Engineer: The target is a Clostridium toxin of the RelE/ParE family, from a type II toxin-antitoxin system, and the design is a 94-residue minibinder.

Target sequence: MQNTITYSPHYNKKINKIFDDLECISTARMARFLKSYINAIETITIYANSSSNPNEKRLQMLNYKFKFFDEYVLIYRISNSNIIKMRDIYSQNENYQEYI

Starting binder sequence: MSEAERERREEEKRRGLANLITVAIDQIEEKSAKYLKAKNKPKVDKVIDELKALREYARKPGGNHSFKGQKLSSKGVIKLLLKAIETFMVILAN

The predicted pose of the binder on its target:
């Protein structure tokens, strides 16, 4: 089942920041990230419920999902009527469940 | 840093940015072959054509050229690239 996807301004700010940081490293690193990112979005679009569930019960009840890709985690929520809301991106090294 | 080294780094950045757009085009074409409904092909073709135009813009050395009436930094090019990917995923979902 395919879903409608929305992208918050906060999410867009985060993805732009990641590209800014990766550009300082190398364009090859940016390209590797982009390919992984596009594959992650495809998976979410097609298989929204297949991603990991958070440990915290509150986030589970709000139907939050974590998609791990590259060295990052994409945080999204599935609302009623199969609308996917892209909420945030963190490095996997961060304690990201505390920030949500 | 010498002027020659600065010019080489700028050329490498332009090539890297163009390659980044190429990666997106290749991914869009691959995923379209797998999932795209025939009714949506013209919409995706338009996205690809716009990305090809953006890639040609990114390849040009700096100066007084513009993209659709705008002068774009590398950050501006990346923002448009990301917007095109978002547009494609919405098309793919329908």
């Amino acid at each position: 089942m395919q879903n409608t996807i929305t992208y918050s301004p906060h999410y867009n700010k985060k993805i732009n920041k990641i590209f800014d940081d990766l550009e300082c490293i190398s364009t090859a690193r940016m390209a590797r990230f982009l390919k992984s990112y596009i594959n992650a979005i495809e998976t979410i679009t097609i298989y929204a419920n297949s991603s990991s569930n958070p440990n915290e019960k509150r986030l589970q009840m709000l139907n939050y999902k974590f998609k791990f890709f590259d060295e990052y985690v994409l945080i999204y929520r599935i609302s009623n009527s199969n609308i996917i809301k892209m909420r945030d991106i963190y490095s996997q090294n961060e304690n990201y469940q505390e920030y949500i | 840093m010498s002027e020659a080294e600065r010019e080489r780094r700028e050329e490498e950045k332009r090539r890297g940015l163009a390659n980044l757009i190429t990666v997106a085009i290749d991914q869009i074409e691959e995923k379209s072959a797998k999932y795209l409904k025939a009714k949506n092909k013209p919409k995706v073709d338009k996205v690809i054509d716009e990305l090809k135009a953006l890639r040609e813009y990114a390849r040009k050395p700096g100066g007084n050229h513009s993209f659709k009436g705008q002068k774009l930094s590398s950050k501006g090019v990346i923002k448009l690239l990301l917007k095109a990917i978002e547009t494609f995923m919405v098309i793919l979902a329908n």

What does the site look like?

Analyst: It is mostly helical, with hydrophobic target residues such as I15, F19, L34 and I38 among polar ones such as N12, N16 and E42. A target strand adds I5 and Y7. The binder meets this surface mainly with helices 1 and 3. All structures and outcomes here are computed predictions, not experimental measurements.

Engineer: Each variant changes the template, meaning the best binder so far. What does M89Y in helix 3 do?

Analyst: Predicted affinity falls sharply. The methionine lies against target I38, I41 and E42, whereas the tyrosine variant cannot be placed reliably, leaving no new contacts to interpret. The starting design remains the template.

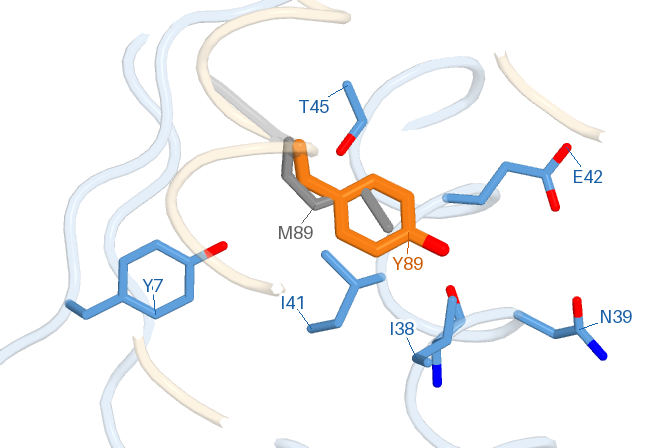
M89Y is overlaid on the earlier pose near target Y7, I38, I41 and E42, with the old side chain gray, the new one orange and target residues blue. Each close-up shows one of several predicted models, with close polar atoms joined by dashes; the text counts only contacts that most of the models share.

Engineer: And L92Y, about a turn further along?

Analyst: Predicted affinity rises greatly, and this becomes the template. The leucine has no stable contact, while the tyrosine rests against target E42 and hydrogen-bonds to it. Binder Y35 gives up those same interactions, binder K31 leaves target I38, and binder N94 meets target Q2. The longer aromatic side chain plausibly brings an idle position into the interface.

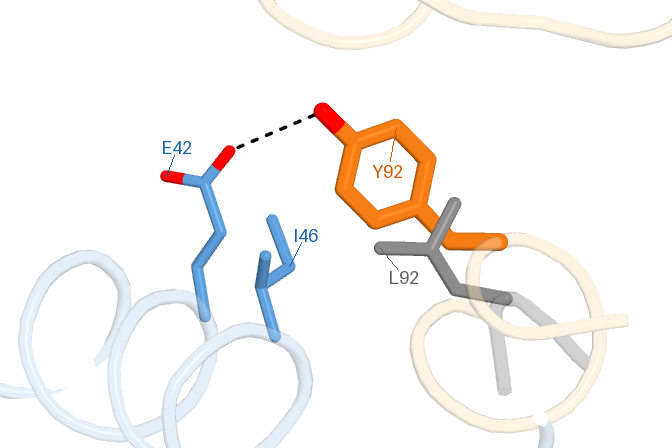
L92Y is shown with target E42 and I46.

Engineer: What about G16Y in helix 1, E86M in helix 3 and N94R at the C-terminus together?

Analyst: They lower predicted affinity and are dropped. Binder Y16 reaches target T27 and M30, where glycine only grazes T27. Binder M86 keeps contact with target Y7, adding a backbone hydrogen bond there and contact with target Y11. However, binder R94 loses the asparagine's hydrogen bond to target Q2, and binder M89 leaves target E42. No single change can be blamed.

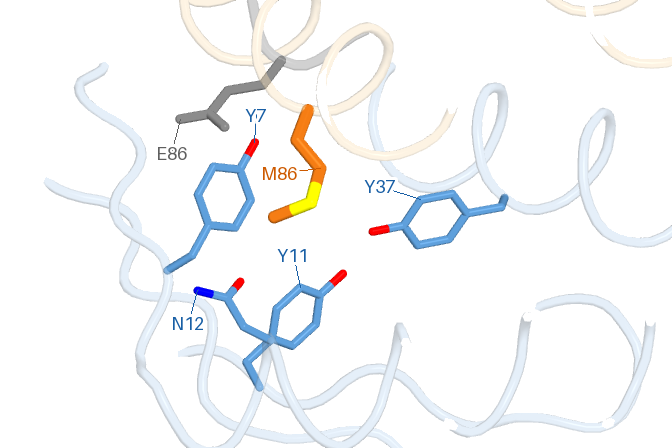
E86M appears beside target Y7, Y11, N12 and Y37.

Engineer: How does L82Y in helix 3 fare?

Analyst: There is a large fall in predicted affinity, so leucine stays. Both side chains touch target I15 and F19, and tyrosine adds a hydrogen bond to target N12. Fitting a larger ring with a polar tip may be costly in this template, though the contacts alone do not explain the loss.

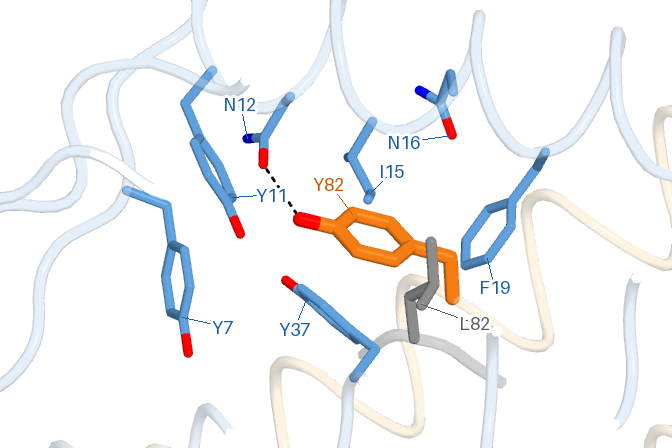
L82Y is drawn with target residues including N12, I15 and F19.

Engineer: Suppose A24F in helix 1 is combined with E86Y and Y92H in helix 3.

Analyst: Predicted affinity falls steeply, and none is kept. In the template, binder A24 skims target L34 and I38, binder E86 meets target Y7, and binder Y92 hydrogen-bonds to target E42. The variant has no dependable bound arrangement, so the cause is unresolved.

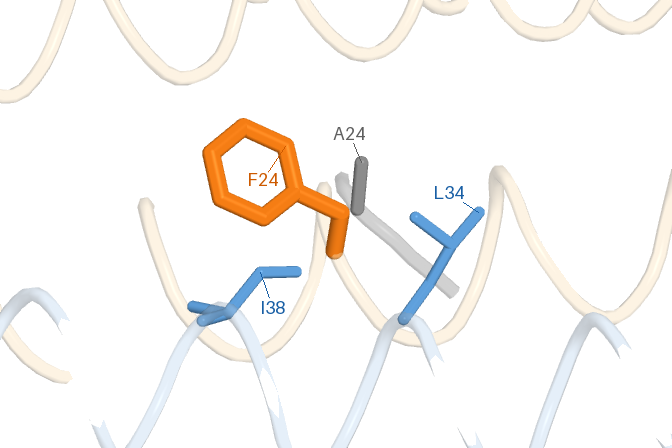
A24F is shown near target L34 and I38.

Engineer: What happens with Q27N in helix 1?

Analyst: It brings a fall in predicted affinity, and glutamine is retained. Binder Q27 lies against target K35 and I38, but the variant docks differently, with its N27 hydrogen-bonding to target N16 and D20. Asparagine is one methylene shorter and may support the original packing less well. Its new bonds belong to another pose, so they are not additions to the old interface.

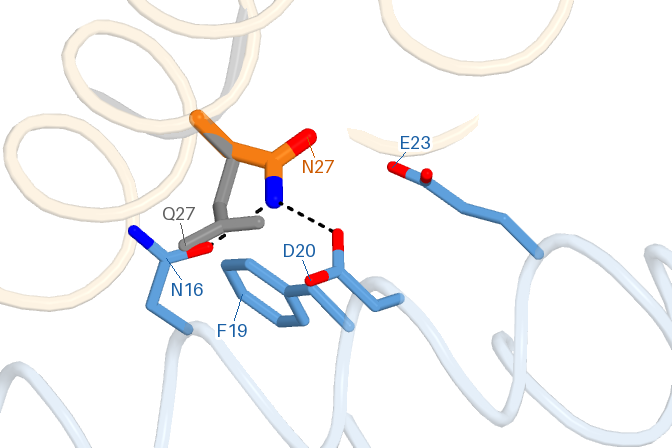
Q27N is shown with the old binder overlaid on the new pose, beside target N16, F19, D20 and E23.

Engineer: And A24P by itself?

Analyst: Predicted affinity falls a long way, so the template stands. Proline, like alanine, makes only marginal contact with target L34 and I38, and binder Q27 gains a hydrogen bond to the backbone of target K35. The likely cost is within the binder, since proline lacks the amide hydrogen that helix 1 needs for regular backbone bonding.

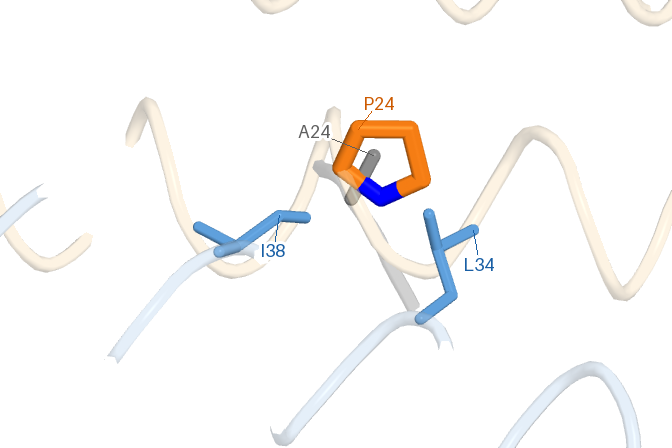
A24P appears next to target L34 and I38.

Engineer: What does M89F do?

Analyst: Predicted affinity rises, and F89 joins the template. The ring touches the same target residues as methionine, I38, I41 and E42, and may fit that largely nonpolar patch better. Elsewhere, binder K31 and I78 gain contact with target I38 and M30 respectively, and binder S74 hydrogen-bonds to target E23. Binder Y92 and N94 lose their packing against target E42 and Q2.

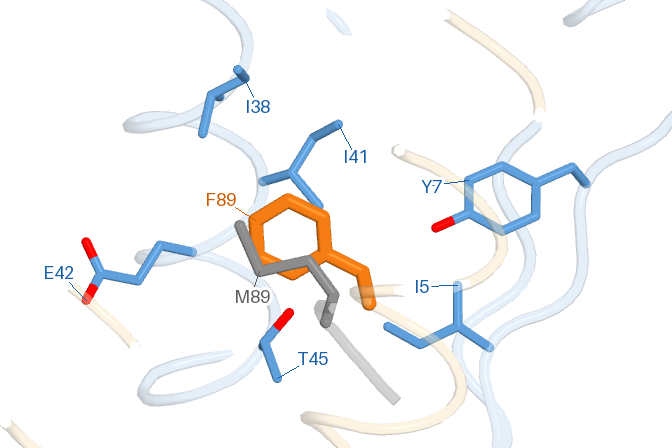
M89F is drawn among target residues including I38, I41 and E42.

Engineer: How does F89I compare with that?

Analyst: It lowers predicted affinity greatly and is not kept. Isoleucine retains target I41 and E42 but trades I38 for T45. Binder V23 and K31 also lose target L34 and I38, and binder E86 loses a hydrogen bond to target N12. Branching close to the backbone may alter how the helices seat.

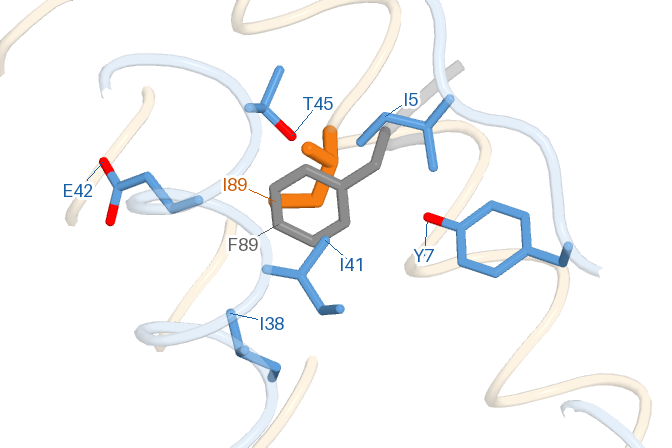
F89I is shown with target I38, I41, E42 and T45.

Engineer: And F89L?

Analyst: Predicted affinity falls heavily, leaving phenylalanine in place. No trustworthy pose emerges to compare with the ring's contacts at target I38, I41 and E42. Hydrophobicity alone appears insufficient at this position.

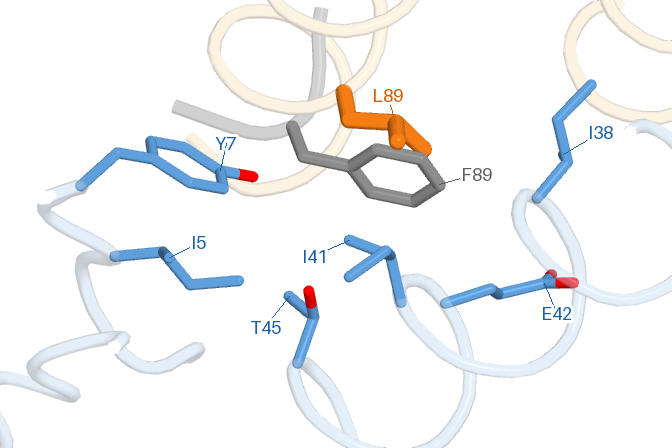
F89L appears with target residues including I38, I41 and E42.

Engineer: What comes of L82Q?

Analyst: A large fall in predicted affinity follows, and the template keeps L82. Glutamine still touches target I15 and F19, but an amide is probably a poor partner for those nonpolar side chains. Binder L20 also loses target F19, and binder K79 loses target N16.

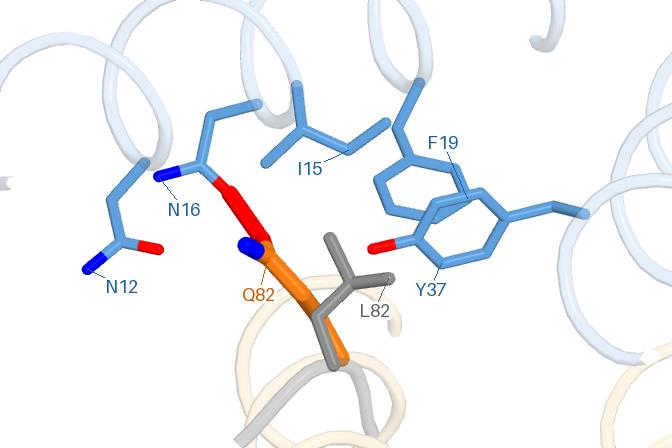
L82Q is drawn beside target I15, N16 and F19.

Engineer: What about A93F, at the end of helix 3?

Analyst: Predicted affinity falls, so alanine stays. Its methyl group sits against target I5, while phenylalanine instead meets target Q2, T45 and I46, with a backbone hydrogen bond to Q2. Binder E86 loses its bond to target N12. The ring may be too large for the place alanine occupies.

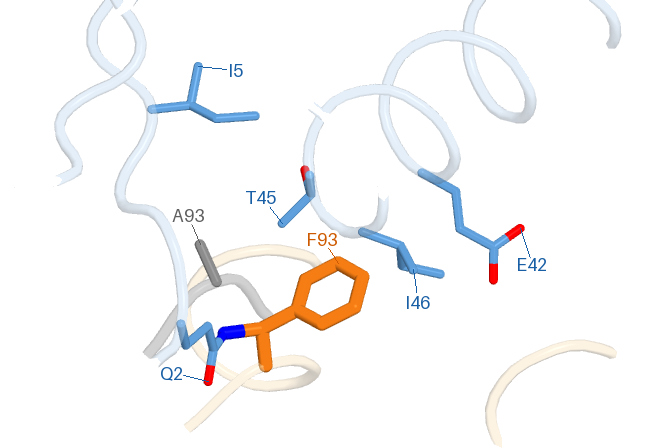
A93F is shown with target Q2, I5, T45 and I46.

Engineer: How does the charge reversal E86R turn out?

Analyst: Predicted affinity is essentially unchanged, and the change is not adopted. Arginine, like glutamate, lies against target Y7 and hydrogen-bonds to target N12, while binder Y92 regains packing with target E42. The sign of the charge seems to matter little here.

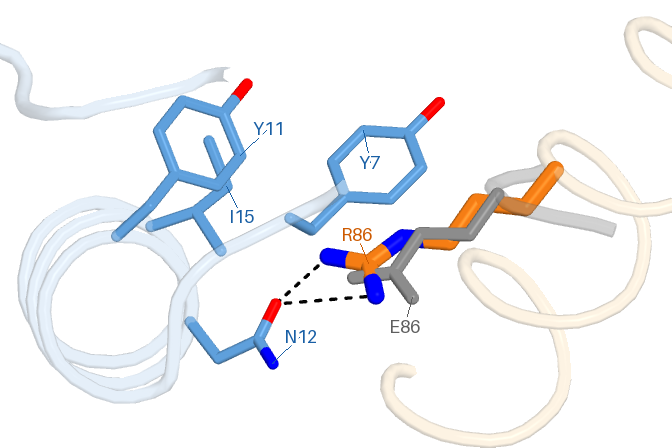
E86R appears beside target Y7, Y11, N12 and I15.

Engineer: And A24G with E86Q and the loop change Y35R?

Analyst: Together they raise predicted affinity, and all three enter the template. Binder R35 reaches target I46, where the tyrosine has no lasting contact. Binder Q86 preserves the contact with target Y7 and the bond to target N12, and binder G24, like alanine, only brushes target L34 and I38. Binder I85 and Y92 gain packing against target L34 and E42 respectively. The arginine's contact may help, but its contribution is not isolated.

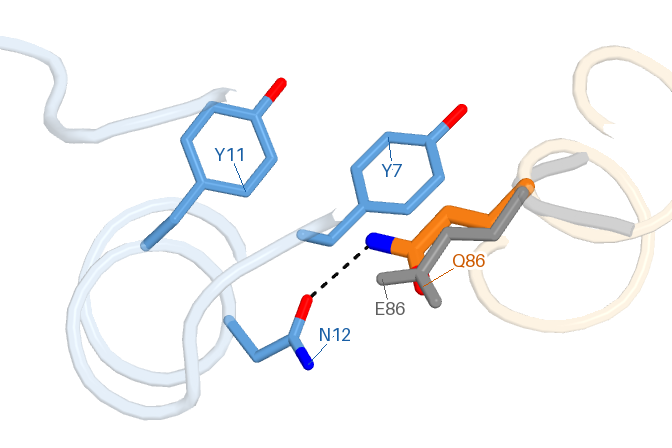
E86Q is drawn with target Y7, Y11 and N12.

Engineer: What follows from N19L in helix 1, plus L81M and Y92W in helix 3?

Analyst: Predicted affinity holds about level, so the template stays. Binder position 19 shifts a glancing contact from target A31 to T27, and binder M81 engages target L34 more fully than leucine. Binder W92 keeps target E42 and T45 and adds I46, but lacks the tyrosine's hydrogen bond. Binder K31 and I85 lose target I38 and L34, so gains and losses may cancel.

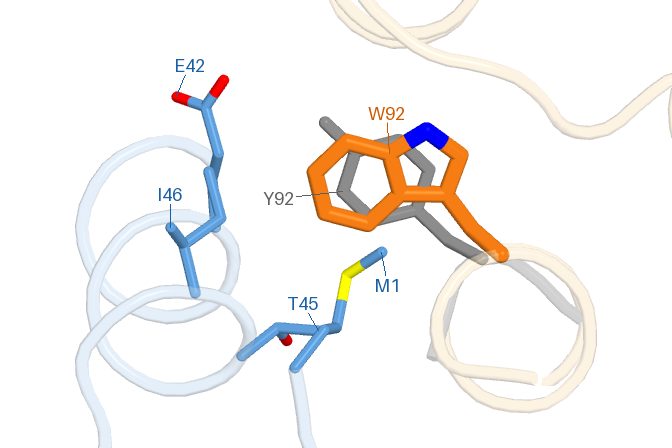
Y92W is shown with target M1, E42, T45 and I46.

Engineer: What about L82Y, Q86E and A93V, all in helix 3?

Analyst: There is little difference in predicted affinity, and none carries forward. Binder Y82 keeps target I15 and F19 and hydrogen-bonds to target N16. Binder E86 stays against target Y7, gaining a backbone bond there but losing the bond to N12. Binder V93 settles against target N3, T4, I5 and T45, an area alanine now hardly reaches. Since L82Y alone is very costly in an earlier template, its effect seems to depend on the surrounding sequence or to be offset here.

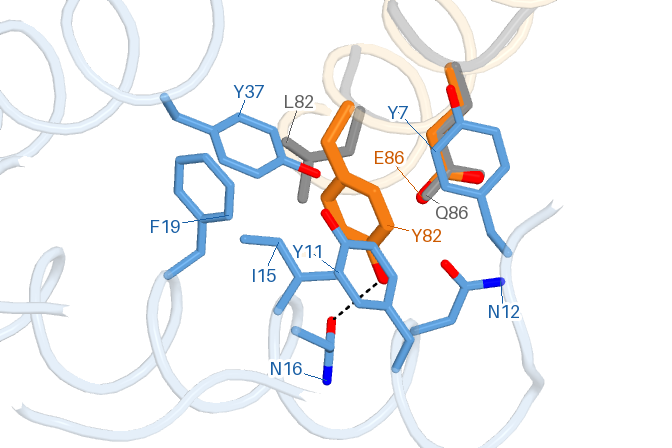
L82Y and Q86E appear with target Y7, N12, I15, N16 and F19.

Engineer: And F89S?

Analyst: Predicted affinity stays about the same, and F89 is retained. Serine gives up the packing against target I38, I41 and E42 and hydrogen-bonds to target Y7. Binder K31 gains target N39, binder Y92 gains target I46, and binder A93 forms a backbone-to-backbone hydrogen bond with target N3. These may compensate, so a ring is apparently not essential in this template.

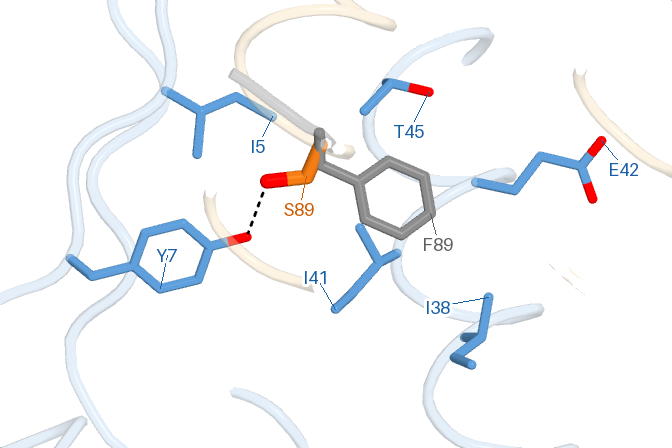
F89S is drawn with target Y7, I38, I41 and E42.

Engineer: Which design is best overall?

Analyst: It is the one carrying A24G, Y35R, E86Q, M89F and L92Y. Its predicted affinity is far above that of the starting design, and its interface is modelled with confidence.

Final binder sequence: MSEAERERREEEKRRGLANLITVGIDQIEEKSAKRLKAKNKPKVDKVIDELKALREYARKPGGNHSFKGQKLSSKGVIKLLLKAIQTFFVIYAN

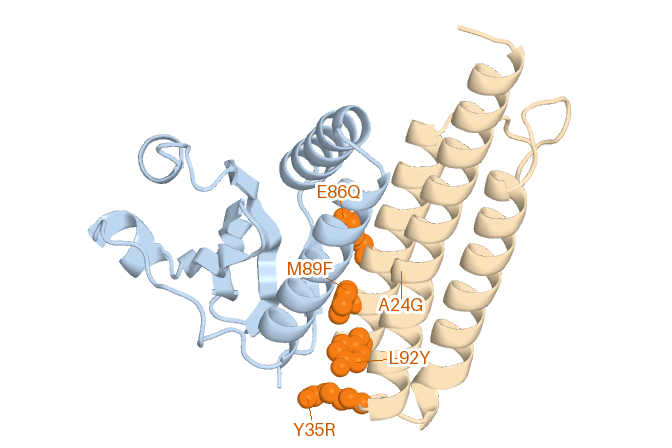
The final complex shows the target in pale blue and the binder in pale orange, with side chains that differ from the start as orange spheres.

Engineer: So what does this target want from a binder?

Analyst: The predictions favor a hydrophobic center with polar edges. Binder L20 and V23 cover the area around target L34, binder I78 and L82 cover target F19, and binder I85 and V90 meet target I38 and I5. At the edges, binder K31 forms a salt bridge with target E42, and binder S74 hydrogen-bonds to target E23. Of these, only L82 is varied, and it outperforms glutamine and tyrosine as single changes.

On the binder, the clearest gain comes from tyrosine at 92, facing target E42. Position 89 is selective: phenylalanine improves on methionine and serine is tolerated with different contacts, while tyrosine, isoleucine and leucine fare badly in their respective templates. Position 86 accepts long polar side chains of either charge, and G24, R35 and Q86 are supported only as a group. The predictions argue against proline at 24, a shorter amide at 27 and a bulky ring at 93, even though each of those variants gains a hydrogen bond.